The target is a DUF3791 domain-containing protein from Bacteroidales.

Target sequence: MDKEIHNKVEYVVAIISEFAKAKHLTQSQAFRYLRRFKGISLINLHYNIMHTLRMEDVLDDLTAYCRRQGGAIA

Starting nanobody, numbered sequentially along its chain: EVQLVESGGGVVQPGGSLRLSCAASGFTISSSVMYWYRQAAGIERELIAAIRRGGITNYVDSVKGRFTISRDNSENTMYLQMNSLRAEDTGLYYCARSTIGPKLVLISGDEIDSWGQGTLVTVSS

A model of the two together, with the target as the first chain:
């Protein structure tokens, strides 16, 4: 696996894990929610700048985006 | 009426510097998240830098350490200082704003409220 692709996958998994913890979900629940409400698409779009933000800011931005996409999780 | 007007683009040799300006009218730049995007030929616009309320800045890795985003609230103007320019920095540079929220950096491109016209930067030997 290409090193860049491996690093991106690890980062996406970490975000899902942190989102699950913050929202009191299992990782599977968090992944399905983020996928359904375009959170995964946002992560992919902004990977190159996203890891320069604090994790709490990433989670806030993801939460707000998913809500704009129809999700109910605050 | 909201307007963003970029200036400062031009032709420069590799290793050179340029300072881009984004003059804003119709809103106060300190109340919005402001962005610089760049578009090389044949490629979609990419976000390269953001500045949010409080002056917190973020950059993609390819420009970090070479580019500096700033703003002058008294002139209602945002700047991009570009140093150590490379051929791959060639492209059309856009400033942009979002009104979704003053803390939100990560948004979809279709959520950008206002774009400037763009200013061309050409880095060639």
């Amino acid at each position: 696996m290409d090193k860049e692709i491996h690093n991106k996958v690890e980062y996406v998994v970490a975000i899902i894990s942190e989102f699950a913890k913050a929202k009191h979900l299992t990782q599977s629940q968090a992944f399905r929610y983020l996928r359904r409400f375009k959170g995964i698409s946002l992560i992919n779009l902004h990977y190159n700048i996203m890891h320069t933000l604090r994790m709490e800011d990433v989670l806030d931005d993801l939460t707000a985006y998913c809500r704009r996409q129809g999700g109910a999780i605050a | 009426e909201v307007q963003l007007v970029e200036s400062g683009g031009g032709v420069v040799q590799p290793g050179g510097s340029l300072r881009l300006s984004c003059a804003a009218s119709g809103f106060t730049i300190s109340s919005s998240v402001m962005y610089w995007y760049r578009q090389a030929a044949g490629i979609e616009r990419e976000l390269i830098a953001a500045i949010r309320r409080g002056g917190i800045t973020n950059y993609v890795d390819s420009v970090k350490g070479r580019f500096t985003i700033s703003r002058d609230n008294s002139e209602n103007t945002m700047y991009l200082q570009m140093n150590s320019l490379r051929a791959e920095d060639t492209g059309l540079y856009y400033c942009a704003r979002s009104t979704i929220g003053p803390k939100l950096v990560l948004i979809s491109g279709d959520e950008i409220d206002s774009w400037g016209q763009g200013t061309l930067v050409t880095v060639s030997s």

All structures and binding outcomes here are computed predictions, not measurements.

Problem. Do the binder mutations R52Y and L104N reduce its predicted affinity for the target?

Solution. Yes, greatly. In the starting design, CDR2 residue R52 forms a salt bridge with target D57, and CDR3 residue L104 rests against target D61 and A64. The mutations remove a positive charge and a hydrophobic surface, and the model finds no reliable binding position. Either loss could be responsible.

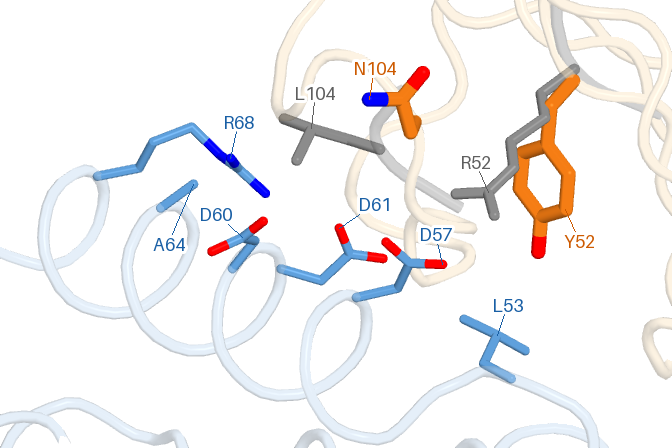
R52Y and L104N overlaid on the earlier pose, with old side chains gray, new ones orange, and target residues including D57, D61 and A64 blue. Dashes in these pictures mark polar contacts in a single prediction; the text counts only contacts that most of the models share.

Problem. Comment on whether R52K with V105K favours or disfavours predicted binding.

Solution. It strongly disfavours predicted binding, and no convincing complex emerges. Lysine keeps the charge facing target D57 but lacks arginine's reach and broad hydrogen-bonding group. In CDR3, V105 bonds to target D61 through its backbone, which a long, charged side chain might displace.

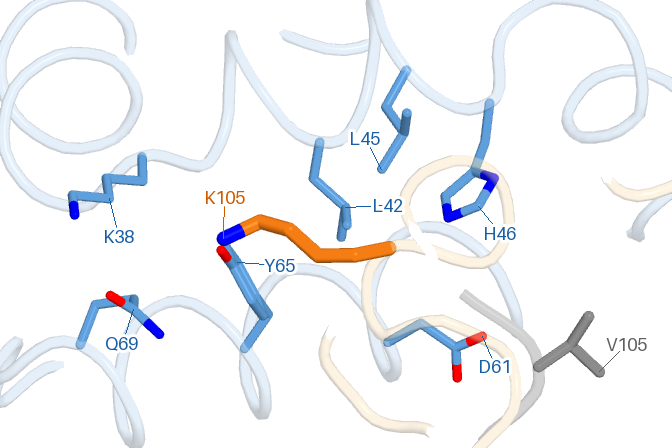
V105K overlaid on the earlier pose, with target H46, D61 and Y65.

Problem. True or false: R52Y with L106Y would cost the binder some predicted binding.

Solution. True, much is predicted to be lost. Binder L106, in CDR3, nestles among target H46, M50, L53 and D61, and its backbone bonds to D61. Tyrosine may be too bulky here, but R52's charge also disappears, and the variant's placement is too uncertain to tell.

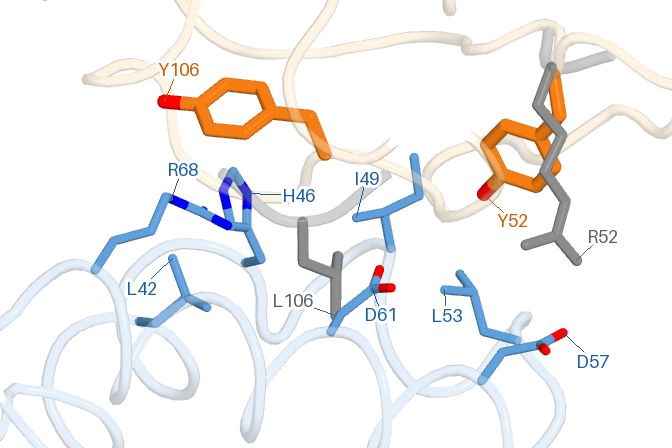
R52Y and L106Y overlaid on the earlier pose, with target H46, L53, D57 and D61.

Problem. Tag the design carrying Y59R and L106E as better, worse or a tie.

Solution. Far worse in the prediction, with no dependable pose. CDR2 residue Y59 only grazes target N48, I49 and T52. Suspicion therefore leans toward L106E, which would put a negative charge in a largely hydrophobic site beside target D61.

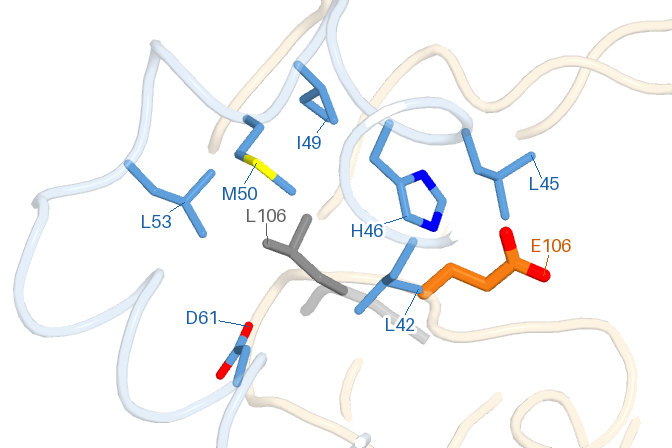
L106E overlaid on the earlier pose, with target H46, M50, L53 and D61.

Problem. Does the design with L106Y and E111D gain or lose predicted affinity?

Solution. It loses a great deal, and the model cannot place it reliably. CDR3 residue E111 lies against target Y65 and pairs with target R68. The shorter aspartate may reach them poorly, while tyrosine may crowd the site of binder L106. The starting design remains the incumbent.

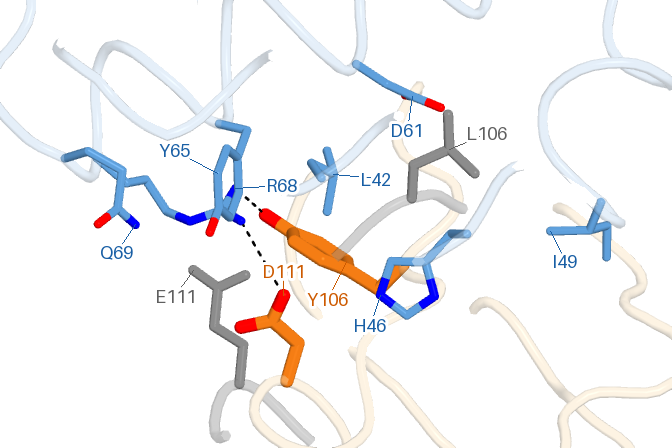
L106Y and E111D with target H46, D61, Y65 and R68.

Problem. Does G109L reduce the binder's predicted affinity?

Solution. No, it raises it. This CDR3 glycine has no stable target contact, whereas leucine brushes target L45, and binder L106 now also meets target V58. Replacing a flexible glycine may steady the loop while adding hydrophobic surface. G109L is carried forward.

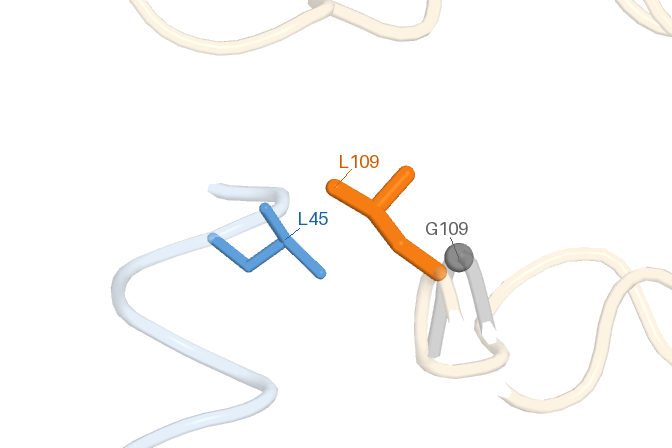
G109L with target L45.

Problem. Comment on whether N58D with L109W favours or disfavours binding.

Solution. It disfavours predicted binding. CDR2 residue N58 contacts target I49 and L53 and bonds to the backbone of target T52; aspartate keeps only L53. Tryptophan sits more fully against target L45, and framework E46 gains a hydrogen bond to target N48, but binder V105 and L106 lose target L53 and V58, respectively. The losses apparently outweigh the gains.

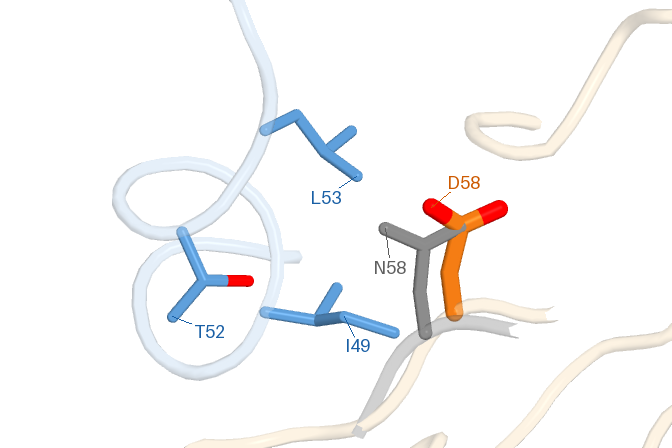
N58D with target I49, T52 and L53.

Problem. True or false: I107L with L109G would cost the binder some binding.

Solution. True, predicted binding is lost. CDR3 position 107 keeps its backbone bond to target H46, and glycine still skims target L45. However, binder V105 parts from target L53, and L106 from target V58, consistent with L109 helping to seat the loop, though I107L may contribute.

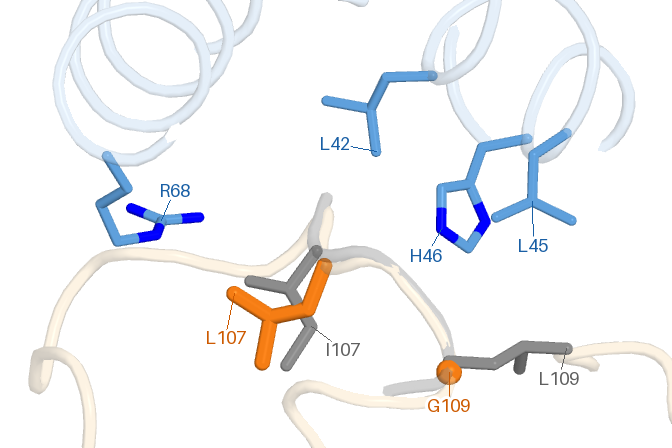
I107L and L109G with target L42, L45 and H46.

Problem. Tag the design carrying N58Q and S108A as better, worse or a tie.

Solution. Better in the prediction, and it becomes the incumbent. Glutamine retains target I49 and L53 but drops the bond to target T52. In CDR3, alanine meets target Y65 as serine did. A methyl group may suit that aromatic ring better than a hydroxyl, but the contacts alone do not explain the gain.

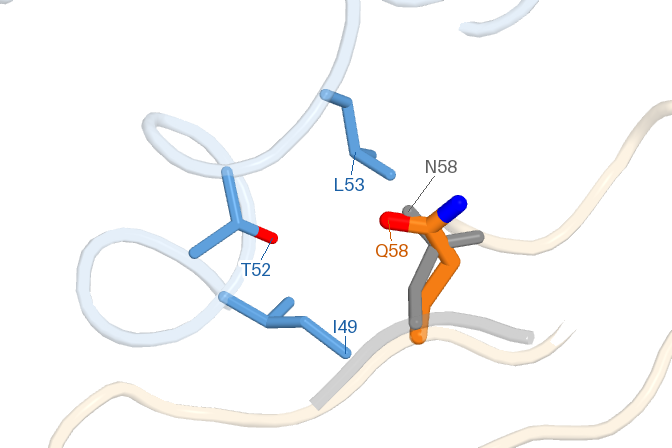
N58Q with target I49, T52 and L53.

Problem. Does the design with Q58N and I100P gain or lose affinity?

Solution. It loses predicted affinity heavily. Asparagine restores hydrogen bonds to target T52, but proline gives up the contact that CDR3 residue I100 makes with target R68. Since earlier incumbents carry N58, the backbone-constraining proline is the likelier cause.

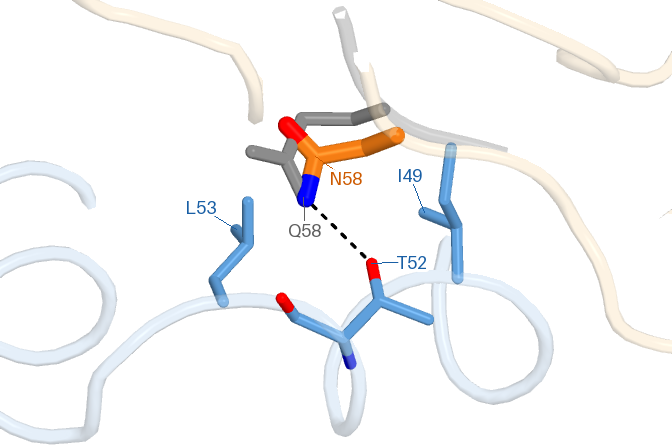
Q58N with target I49, T52 and L53.

Problem. Does Y59L reduce the binder's affinity?

Solution. No, predicted affinity stays about the same. Both side chains only graze target I49 and T52, suggesting that the aromatic ring adds little. The incumbent keeps Y59.

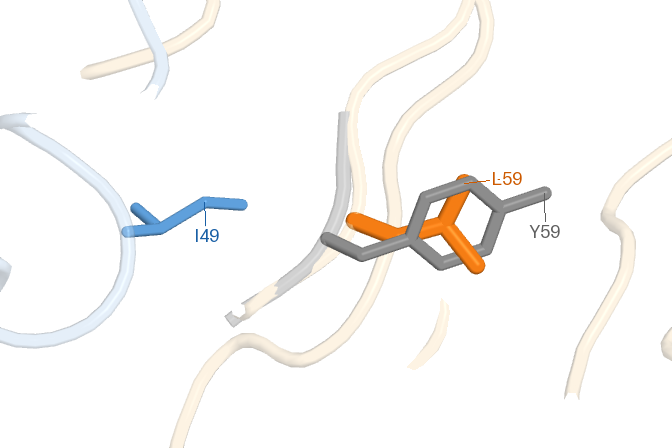
Y59L with target I49.

Problem. Comment on whether V105Y with L106V favours or disfavours binding.

Solution. It disfavours predicted binding, although both backbone bonds to target D61 survive. Tyrosine adds packing against target L53, D57 and D61. Valine at 106 keeps target H46 and M50 and picks up L42, but no longer packs against L53, V58 or D61. It may underfill the space leucine occupies.

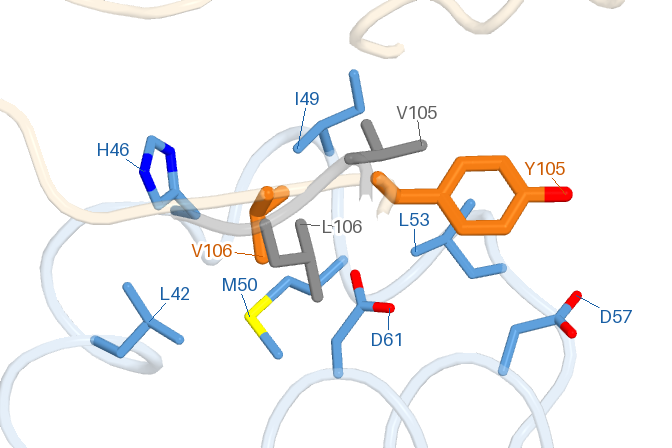
V105Y and L106V with target L42, H46, M50, L53, D57 and D61.

Problem. True or false: E111D alone would cost the binder some binding.

Solution. True, and the predicted loss is large. Aspartate preserves the salt bridge with target R68 but loses target Y65. A new backbone bond between the binder's own D61 and target N48 does not compensate. Charge alone seems insufficient: glutamate's extra methylene probably lets it lie against the ring while reaching the arginine.

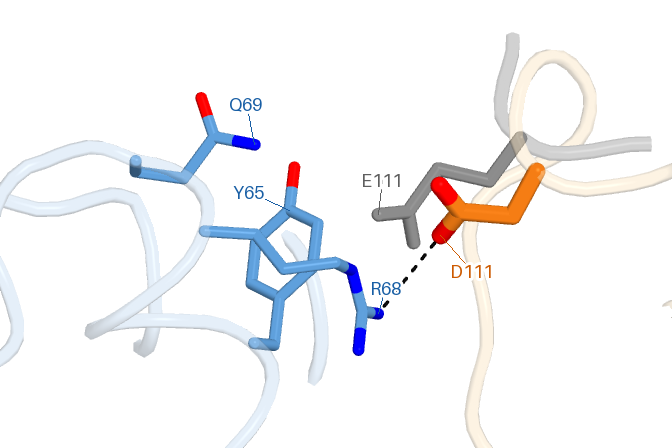
E111D with target Y65, R68 and Q69.

Problem. Tag the design carrying Q58N and L104Y as better, worse or a tie.

Solution. Better in the prediction. Asparagine regains hydrogen bonds to target T52, including its backbone. Where the incumbent's L104 meets only target D61, the broader tyrosine spreads across D60, D61 and A64. Either change could help, and both are carried forward.

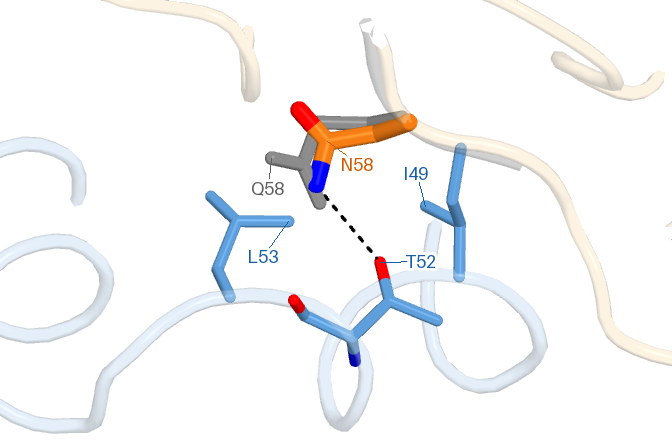
Q58N beside target I49, T52 and L53.

Problem. Does the L109R design gain or lose affinity?

Solution. Neither; predicted affinity is essentially unchanged. The incumbent's L109 lies against target L45, which arginine only brushes, and framework L47 loses target H46. Position 109 may be exposed enough to leave a charge in solvent. Leucine stays.

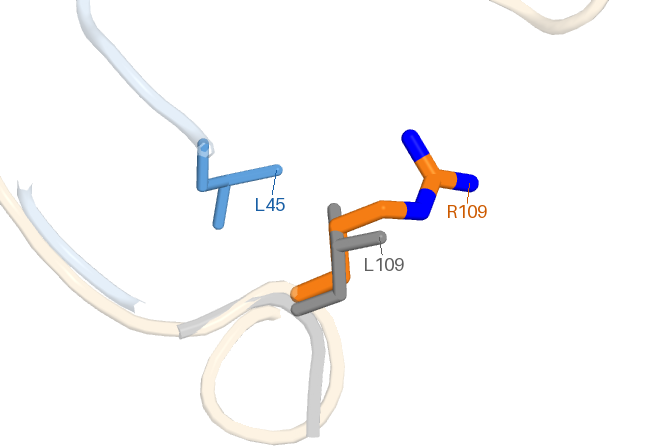
L109R with target L45.

Problem. Do V105L and I107N reduce the binder's affinity?

Solution. Yes, predicted affinity falls sharply. The backbone bonds to target D61 and H46 persist, and L105 contacts target L53. Yet binder N58 loses its bonds to target T52, and L106 loses target V58. A polar residue at 107 or a larger one at 105 may disturb how the loops sit.

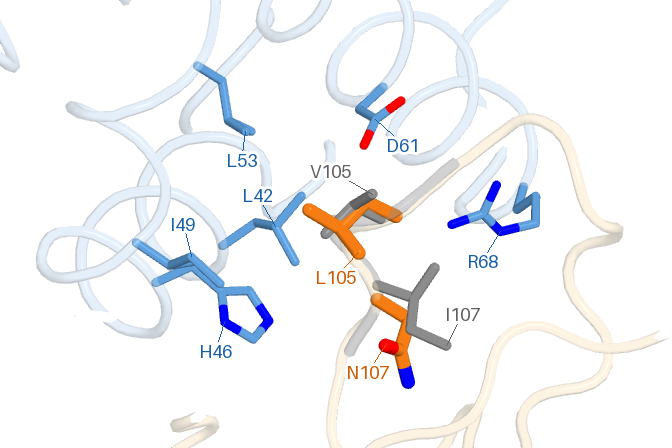
V105L and I107N with target H46, L53 and D61.

Problem. Comment on whether I56R with K103N favours or disfavours binding.

Solution. It favours predicted binding, and both mutations join the incumbent. CDR2 residue I56 has no lasting contact, whereas arginine forms a salt bridge with target D57, despite approaching the positive target R54. In CDR3, K103N gives up a salt bridge with target D60 and gains no stable contact. The contacts do not reveal why this trade helps.

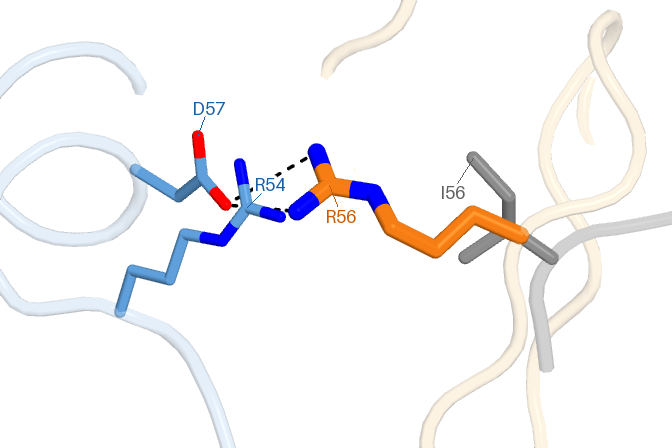
I56R with target R54 and D57.

Problem. True or false: R56S with I107V would cost the binder some binding.

Solution. False; predicted binding is about the same. Serine removes both the attraction to target D57 and the likely repulsion from target R54, which may roughly cancel. Valine, β-branched like isoleucine, keeps the backbone bond to target H46. The incumbent stands.

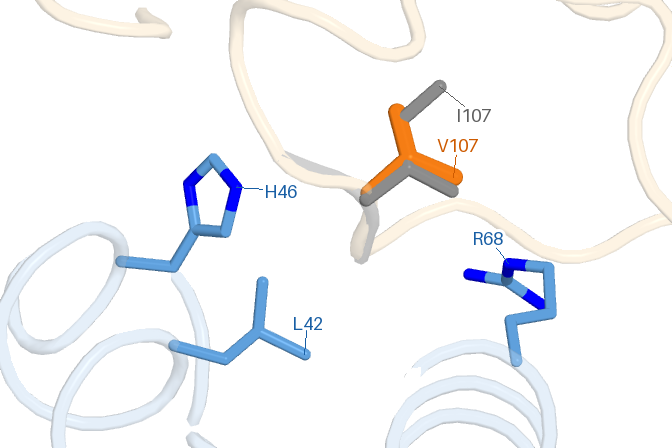
I107V with target L42, H46 and R68.

Problem. Does the design with V105D and L109F gain or lose affinity?

Solution. It loses much of its predicted affinity, and the pose shifts. Aspartate loses the backbone bond to target D61, perhaps through charge repulsion. Phenylalanine leaves target L45 for L42, H46, M50 and D61, largely the site of binder L106. Binder I107 and D110 gain target L53 and Y65, but binder E46, L47 and Y104 lose target N48, H46 and D61, respectively. Neither mutation is kept.

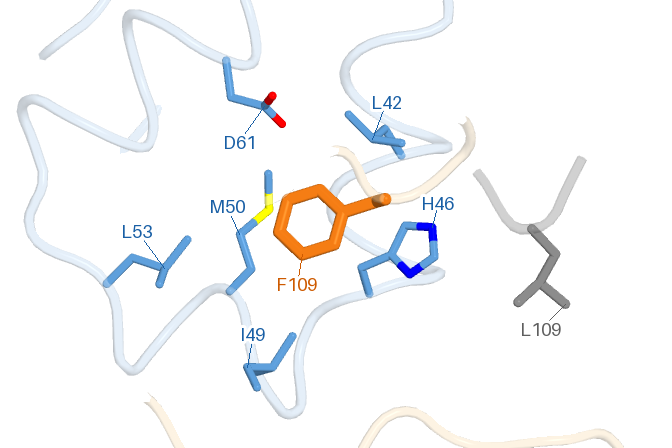
L109F with the old binder overlaid on the new pose, among target L42, H46, M50 and D61.

The best design carries I56R, K103N, L104Y, S108A and G109L. It is predicted to bind far better than the start, with a confidently modelled interface.

Final sequence: EVQLVESGGGVVQPGGSLRLSCAASGFTISSSVMYWYRQAAGIERELIAAIRRGGRTNYVDSVKGRFTISRDNSENTMYLQMNSLRAEDTGLYYCARSTIGPNYVLIALDEIDSWGQGTLVTVSS

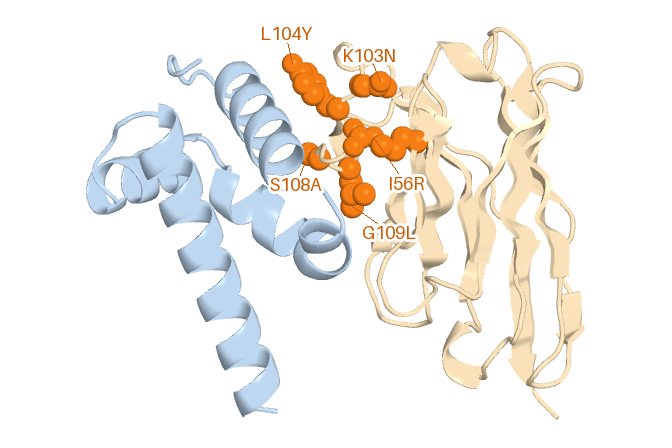
The final complex, with the target pale blue, the binder pale orange and side chains that differ from the start as orange spheres.

The predictions favour a binder whose CDR3 backbone bonds to target D61 through positions 105 and 106, and to target H46 through 107. Leucine at 106 fills the site lined by target H46, M50, L53 and V58, flanked by valine at 105 and isoleucine or valine at 107. Position 111 needs glutamate's length as well as its charge to engage target Y65 and R68. Binder I100, Y104, A108 and L109 extend the packing across target R68, A64, Y65 and L45, respectively.

In CDR2, the predictions favour arginine at 52 facing target D57, and a neutral amide at 58 near target T52 and L53. Framework E46 bonds to target N48, while hydrophobic L47 and V60 cover target I49. Binder positions 56 and 59 appear more forgiving.

The clearest change to avoid is E111D, which fares badly alone. On the less certain evidence of paired mutations, the predictions also discourage replacing binder R52 or L106, and placing proline at 100, charge at 105, asparagine at 107, aspartate at 58 or a large aromatic at 109.